Substitutions in a minibinder against Holliday junction resolvase RecU

The target was the Holliday junction resolvase RecU from Mycoplasmatota.

Target sequence: MNHKNRGMFLEKIINNTIEFYCENDIAIFHKKNLDISFKAVSKNLAVNDAFIFKKSTVDYYGIYKGIFIAFEAKSTNENALNLKQIPEHQLNYLQKIRKHYGCAFFIIFFKQLEKFYIVSISKIDLSWKSITVEFLEKQGFEIALTYPGIIDFIGYIEQML

Starting binder sequence: MTEETRQEIIKLLEFKAKYEGLLEELNASGSDSEEAKSDREYYRFMIGFAKRQLKKILEREAQ

Co-folded model of the target and the binder:
């Protein structure tokens, strides 16, 4: 699987998961909409020359039992996630969420192993080269894919506060 | 076999059939777009998941 398809894979599973939460009245989550600007709007109101002008937050956010939650999803074909794959602005935002008593974490998918992990950003040090599967087994939680095609992460929220 | 296990198998078979149907429709479309390639991989992954879960149930019930 190439890098482009690897990201789309995990996104589909998480979108399925947050849709499941919303439809079953368990929690509310959203994927961040693109911040879009326009150079022109045609007479038929079609959007022309749209572009993304702001990337200052994380991909997913929501609320569960009054707790604000924000997270990023990362995929890799290796047995470790290279920390260069985490933009500094994403980690900075997640740190601010925790400072305000929210829950902030990564969901990491290891494609070759077909394993998903969740880990609080409080367990991660930016000076590291990578986040390994061995580390995640000790300091994070493995999440299994379950029926109906979701990774049920909500049960770990309280443990990551 | 319990009724709960029987319902679990039925749900997994329906889940598998759903993704098999989606894969068949996508293949019949003939699309080679990057989105279509990504969707084929996703559908195959979900079919594989269902097969593995069904196998686990059958092994559990044989013990």
């Amino acid at each position: 699987m190439n890098h482009k398809n690897r990201g789309m894979f995990l996104e589909k599973i998480i979108n399925n998961t947050i849709e499941f939460y919303c439809e079953n009245d368990i929690a509310i989550f959203h994927k961040k909409n693109l911040d879009i600007s326009f150079k022109a709007v045609s007479k038929n109101l079609a959007v022309n020359d749209a572009f993304i002008f702001k990337k200052s937050t994380v991909d997913y956010y929501g609320i569960y039992k009054g707790i604000f939650i924000a997270f990023e999803a990362k995929s890799t074909n290796e047995n470790a996630l290279n920390l260069k794959q985490i933009p500094e602005h994403q980690l900075n935002y997640l740190q601010k969420i925790r400072k305000h008593y929210g829950c902030a974490f990564f969901i990491i998918f290891f494609k070759q192993l077909e394993k998903f992990y969740i880990v609080s950003i409080s367990k991660i040090d930016l000076s590291w080269k990578s986040i390994t599967v061995e580390f995640l087994e000790k300091q994070g939680f493995e999440i299994a894919l379950t029926y109906p095609g979701i990774i049920d992460f909500i049960g770990y929220i309280e443990q990551m506060l | 076999m319990t009724e709960e296990t029987r319902q679990e198998i039925i749900k997994l078979l329906e889940f598998k059939a759903k993704y098999e149907g989606l894969l068949e429709e996508l293949n019949a479309s003939g699309s080679d777009s990057e989105e279509a390639k990504s969707d084929r991989e996703y559908y195959r992954f979900m079919i594989g998941f269902a097969k593995r879960q069904l196998k686990k149930i059958l092994e559990r019930e044989a013990q």

All structures and changes in binding reported here were computed rather than measured.

(1) The M46A variant, built from the starting design, was predicted to be a far weaker binder. Met46, in binder helix 2, had rested against target Leu145 and Gly149. The candidate could not be placed reliably on the target, perhaps because alanine left that nonpolar surface uncovered.

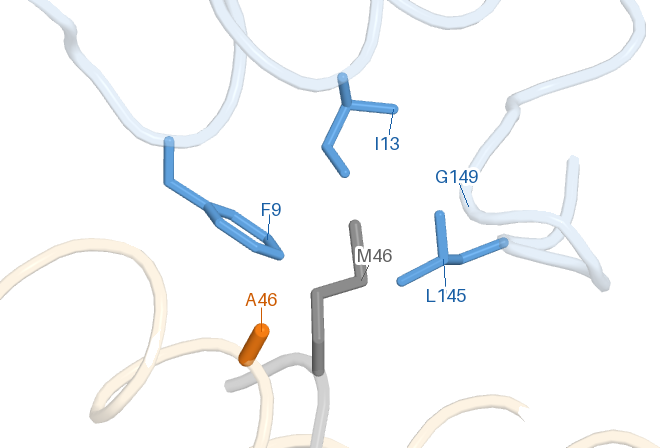
M46A with target Phe9, Ile13, Leu145 and Gly149 (old side chain gray, new orange, target residues blue). Dashes in these pictures mark polar contacts in a single prediction; the text goes by what most predictions agree on, which may be fewer bonds.

(2) The Q53E substitution helped predicted binding, and this candidate became the running best. Neither side chain at this helix 2 position touched the target consistently. Binder Phe49 gained contact with target Tyr147, while binder Arg52 lost its salt bridge to target Glu114, so the benefit may have been indirect.

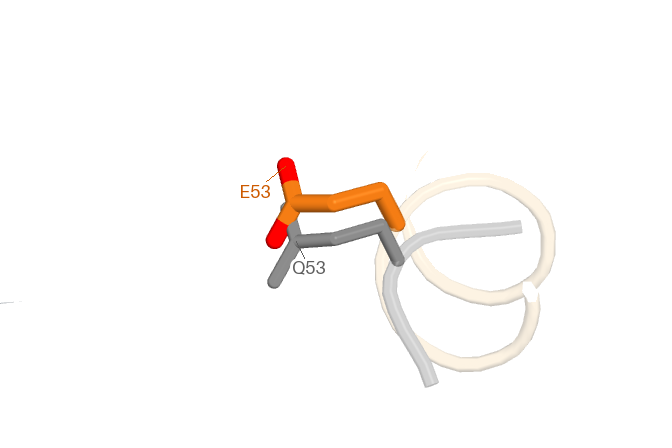
Q53E, with no target residue near enough to draw.

(3) The K11R/E35I/S38D variant brought no computed gain or loss and was set aside. In binder helix 1, Arg11 lay against target Tyr147 as lysine had. In helix 2, Ile35 loosened contact with target Met8, while Asp38 added a salt bridge to target Lys12 and a hydrogen bond to the target Phe9 backbone. These effects may have offset one another.

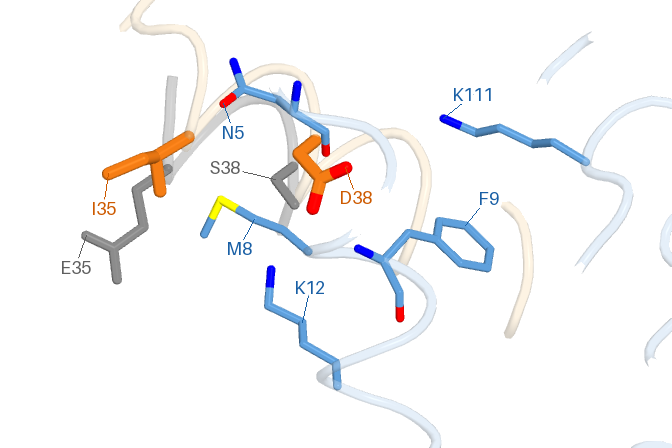
S38D and E35I with target Asn5, Met8, Phe9, Lys12 and Lys111.

(4) Built from the running best, the Y42F variant was modelled as the weaker binder. The helix 2 ring still met target Phe9, Lys12 and Ile13, but contacts elsewhere with target Asn5 and Phe116 disappeared. The tyrosine hydroxyl appeared to matter, possibly because it could hydrogen-bond to target Asn16, as in candidate 3.

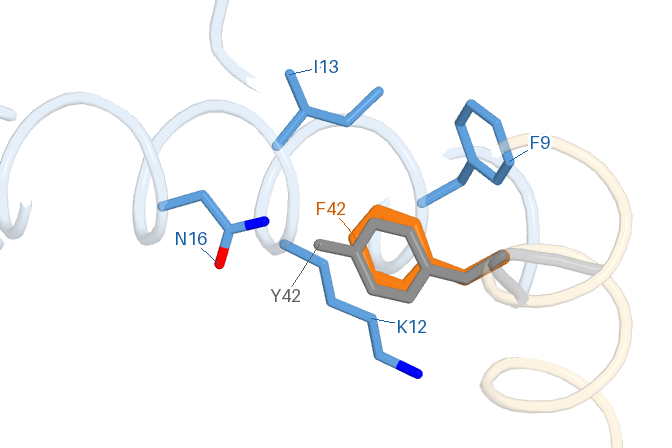
Y42F with target Phe9, Lys12, Ile13 and Asn16.

(5) The L12I, F15I and S38D substitutions together hurt predicted binding. In binder helix 1, Phe15 had spanned target Tyr147, Pro148 and Gly149, whereas isoleucine reached only Tyr147. Binder position 12 lost its faint contact with that tyrosine, and Asp38 stayed against target Met8. Poorer coverage of the target loop was a plausible cause.

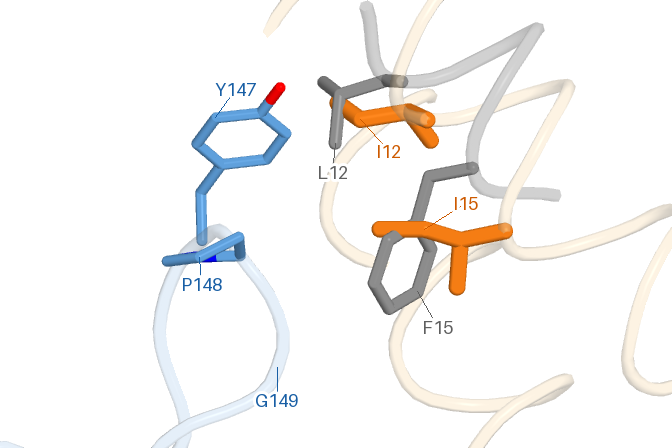
F15I and L12I with target Tyr147, Pro148 and Gly149.

(6) The F45V/F49N variant was dropped, with far worse predicted binding. From binder helix 2, Phe45 had contacted target Phe9, Glu114, Phe116 and Leu145, and Phe49 had covered target Leu145, Thr146 and Tyr147. No dependable complex emerged, suggesting that these smaller replacements could not compensate for the rings.

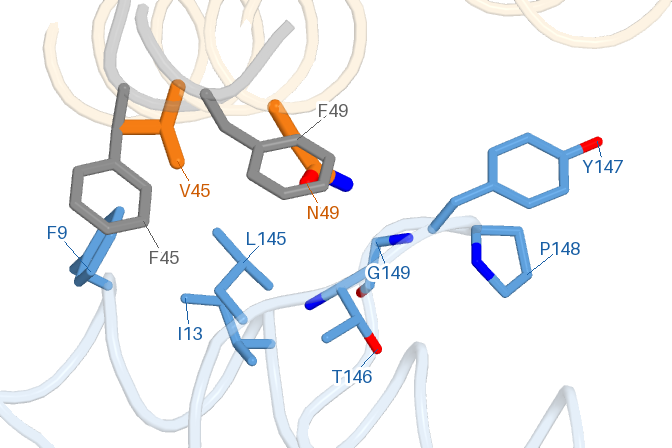
F49N and F45V with target Phe9, Ile13 and Leu145 through Gly149.

(7) The F15Y/E34M/F45Y variant, made from the running best, was computed to be much the weaker binder. Binder Tyr15 added hydrogen bonds to the backbone of target Pro148 and Gly149. However, binder Met34 lacked glutamate's hydrogen bond to target Asn5, and binder Tyr45 lost contact with target Glu114 and Phe116. The losses may have outweighed the new bonds.

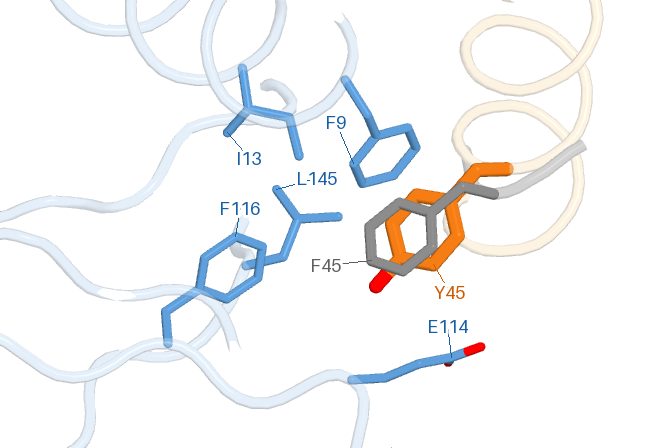
F45Y with target Phe9, Ile13, Glu114, Phe116 and Leu145.

(8) Combining I9L, E34D and E41F improved modelled binding, and all were carried forward. In binder helix 2, Phe41 gave up glutamate's salt bridge to target Lys111 but nestled against target Phe9, Phe109 and Lys111. Binder Leu9 made no lasting contact, Asp34 only grazed the target, and Ser38 gained a hydrogen bond to target Lys12. Aromatic packing was a plausible contributor, although E41F was never tested alone.

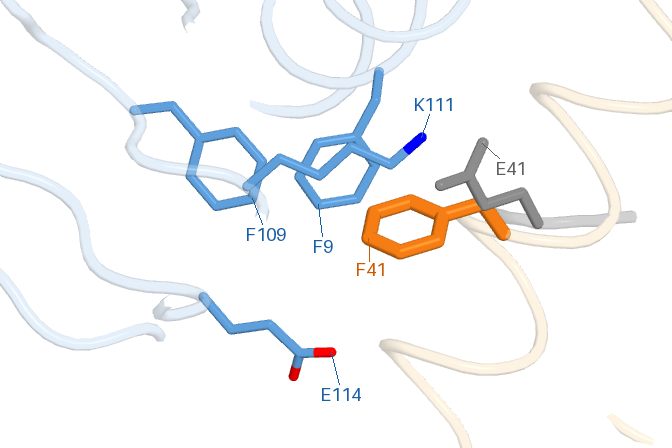
E41F with target Phe9, Phe109, Lys111 and Glu114.

(9) The K11L/F15M/F49L variant was discarded, as it was expected to bind far worse. Binder Leu11 and Met15 still touched target Tyr147, but Met15 missed target Pro148 and Gly149. Binder Leu49 lost target Tyr147, and binder Met46 lost target Leu145. The aliphatic replacements seemed to cover this loop less fully than the rings.

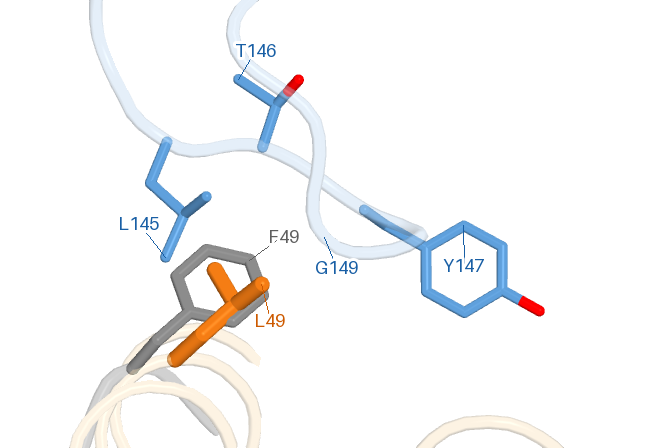
F49L with target Leu145, Thr146, Tyr147 and Gly149.

(10) The D34A/K37Q/F49V variant, derived from the running best, was the weaker binder in the prediction. Along binder helix 2, the Ala34 backbone hydrogen-bonded to target Asn5, Gln37 lost lysine's marginal contact there, and Val49 fell short of target Tyr147. Binder Phe15 also left target Gly149, so a looser hold on the loop may have contributed.

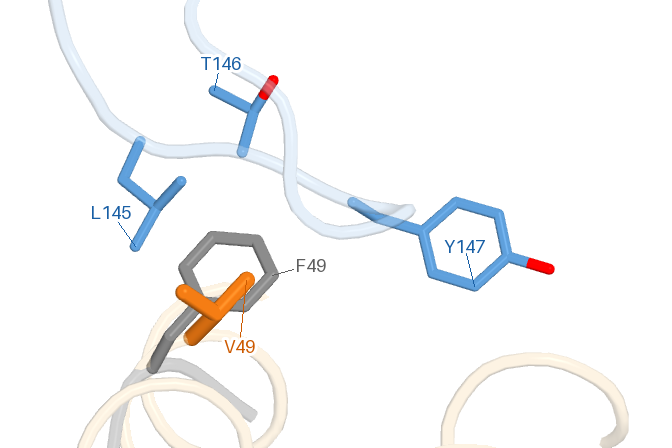
F49V with target Leu145, Thr146 and Tyr147.

(11) F49V alone reduced predicted binding. Valine retained target Leu145 and Thr146 but lost Tyr147, and binder Phe15 again left target Gly149. Binder Leu12 settled against target Tyr147, apparently without making up for the shorter side chain in this background.

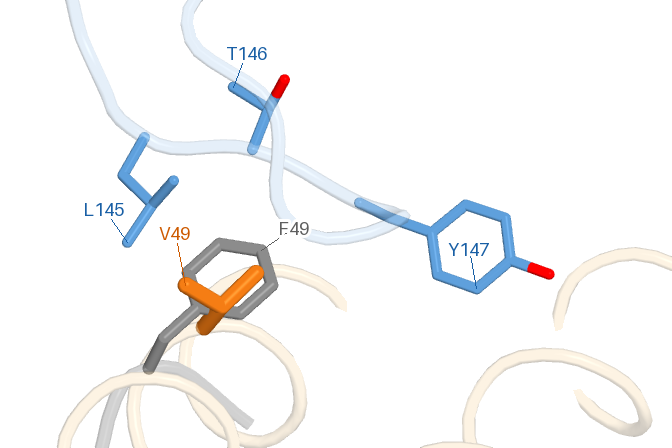
F49V with target Leu145, Thr146 and Tyr147.

(12) The S38N/F45Q variant was dropped for worse computed binding. Binder Gln45 kept target Phe9 and hydrogen-bonded to target Glu114, but gave up target Phe116 and Leu145. Binder Asn38 lacked serine's hydrogen bond to target Lys12. Either substitution could have been responsible.

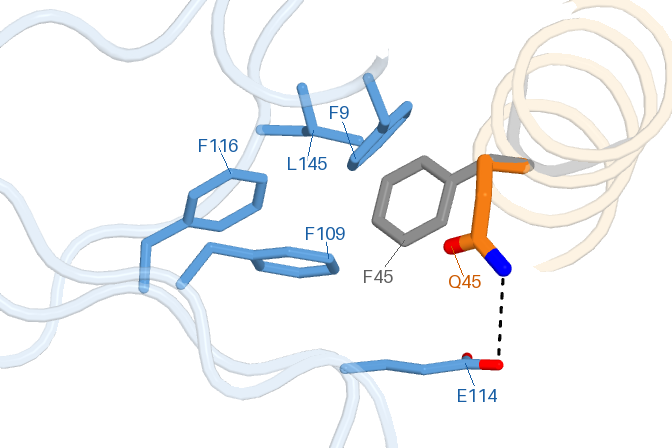
F45Q with target Phe9, Phe109, Glu114, Phe116 and Leu145.

(13) Built from the running best, the D34Y/D39A/F45H variant was predicted to bind more weakly. Binder Tyr34 engaged target Lys4 and Met8, but Ala39 could not form aspartate's salt bridge to target Lys12, and binder His45 retained only target Phe9. Lost charge pairing and packing along helix 2 probably outweighed the gain.

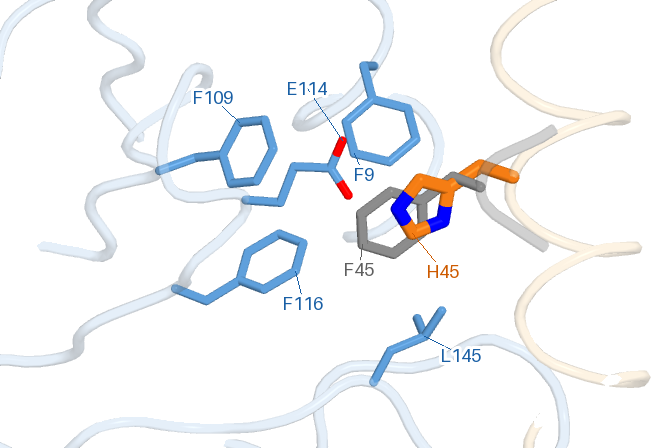
F45H with target Phe9, Phe109, Glu114, Phe116 and Leu145.

(14) The K11M and D39Y substitutions hurt modelled binding. Binder Met11 preserved the contact with target Tyr147, while binder Tyr39 merely leaned on target Lys12 in place of a salt bridge. This suggested that the lysine favored an acidic partner, although position 39 was never changed alone.

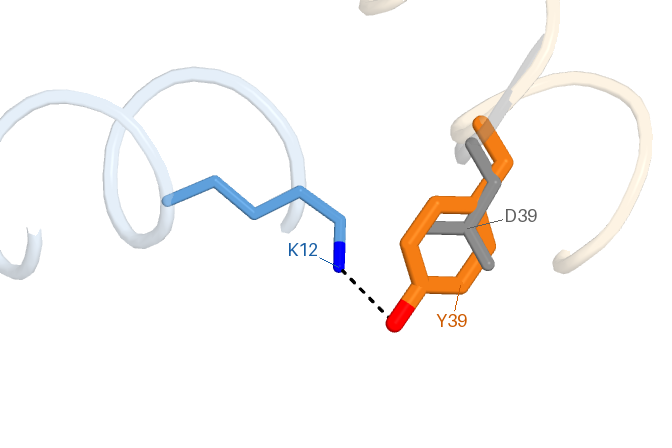
D39Y with target Lys12.

(15) The L12I/Y42I/F49H variant was rejected, with much poorer predicted binding. Binder Tyr42 had lain across target Phe9, Lys12 and Ile13 and hydrogen-bonded to target Asn16, while binder Phe49 and, marginally, Leu12 had met target Tyr147. Isoleucine at 42 offered neither ring nor hydroxyl, but without a reliable bound structure the cause remained unresolved.

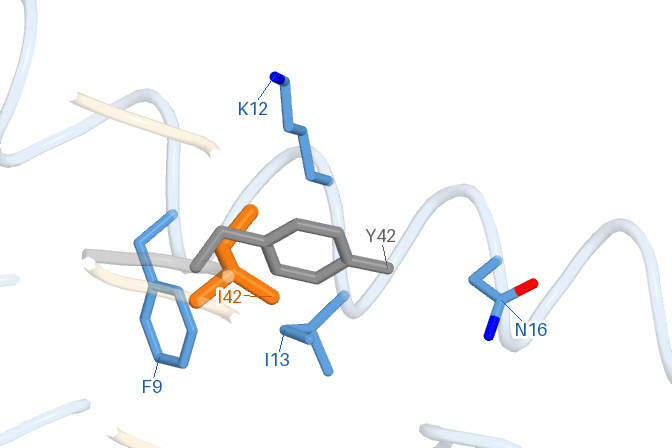
Y42I with target Phe9, Lys12, Ile13 and Asn16.

(16) The F45Q/F49V variant was built from the running best and replaced it as the stronger predicted binder. Binder Gln45 touched target Phe9 and hydrogen-bonded to target Glu114, and binder Val49 now reached target Tyr147 as well as Leu145 and Thr146. Binder Arg52 and Glu53 gained hydrogen bonds to the backbone of target Leu145 and Tyr147, respectively, and binder Leu12 took over from Lys11 against that tyrosine. Each substitution had featured in poorer candidates; together, they may have let helix 2 sit closer to the loop.

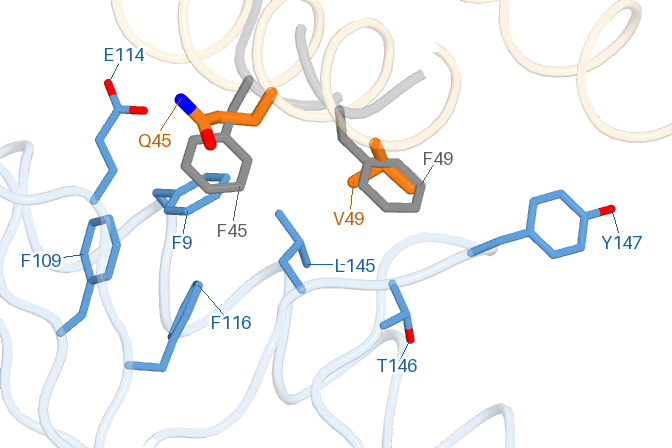
F45Q and F49V with target Phe9, Phe109, Glu114, Phe116 and Leu145 through Tyr147.

(17) The S38N substitution was neutral for predicted binding and was not retained. Binder Ser38 by now only brushed target Met8, and asparagine skimmed target Asn5 and Met8. Binder Glu53 lost its packing against target Tyr147 at no evident cost.

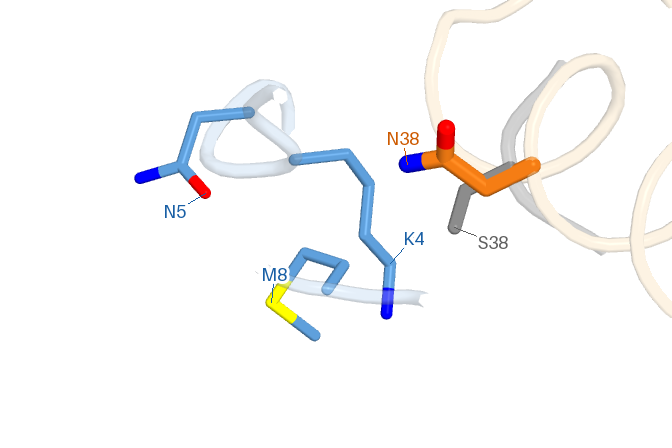
S38N with target Lys4, Asn5 and Met8.

(18) The M46F/R52L/E53F variant was dropped, being computed to bind far worse, and yielded no trustworthy complex. The nonpolar side chains at binder positions 52 and 53 could not hydrogen-bond to the target backbone, and a rigid ring may have fitted poorly where flexible Met46 had met target Leu145 and Gly149.

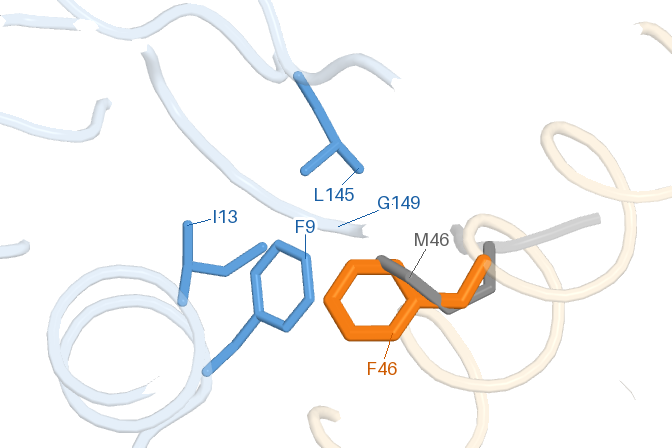
M46F with target Phe9, Ile13, Leu145 and Gly149.

(19) The E4A/E8Q variant, made from the running best, was predicted to be neither stronger nor weaker and was not adopted. Neither helix 1 position contacted the target steadily before or after, which probably explained the indifference.

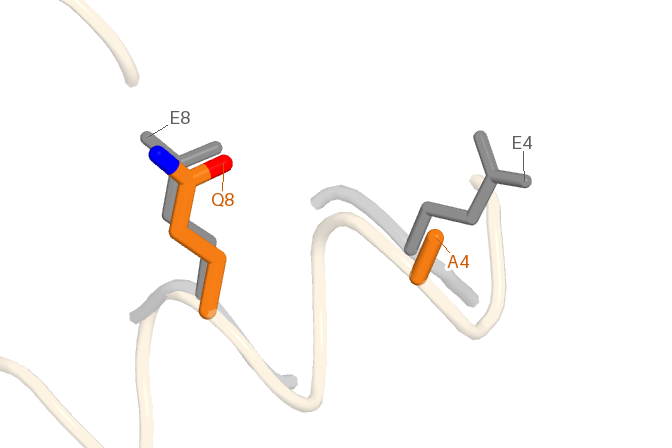
E4A and E8Q, with no target residue near enough to draw.

The best design overall was candidate 16, carrying I9L, E34D, E41F, F45Q, F49V and Q53E. It was predicted to bind far better than the starting design, with a confidently modelled interface.

Final binder sequence: MTEETRQELIKLLEFKAKYEGLLEELNASGSDSDEAKSDRFYYRQMIGVAKRELKKILEREAQ

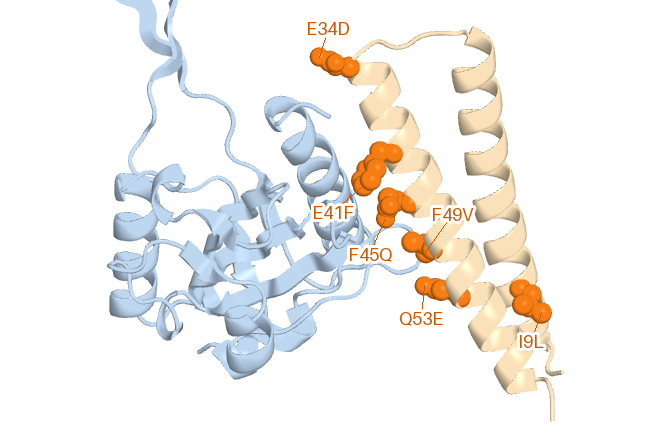
The final complex, with the target pale blue, the binder pale orange and side chains that differ from the start as orange spheres.

The predictions favored a binder that covered both the surface around target Phe9 and the target loop from Leu145 to Gly149. At the first site, the preferred binder had an aromatic Phe41, a Tyr42 with its hydroxyl intact and an acidic Asp39 opposite target Lys12. At the loop, it used aromatic Phe15, nonpolar Leu12 and long, flexible Met46, with polar Arg52 and Glu53 bonding to the target backbone. Binder Gln45 and Val49 were favored as a pair, supplying an amide for target Glu114 and a compact nonpolar group for the loop.

The predictions disfavored truncating binder Met46, removing the Tyr42 hydroxyl or introducing Val49 without Gln45. Candidates that replaced binder Phe15 or Asp39 also fared worse, though always alongside other substitutions, and the changes tried at binder positions 4, 8 and 38 offered no evident advantage.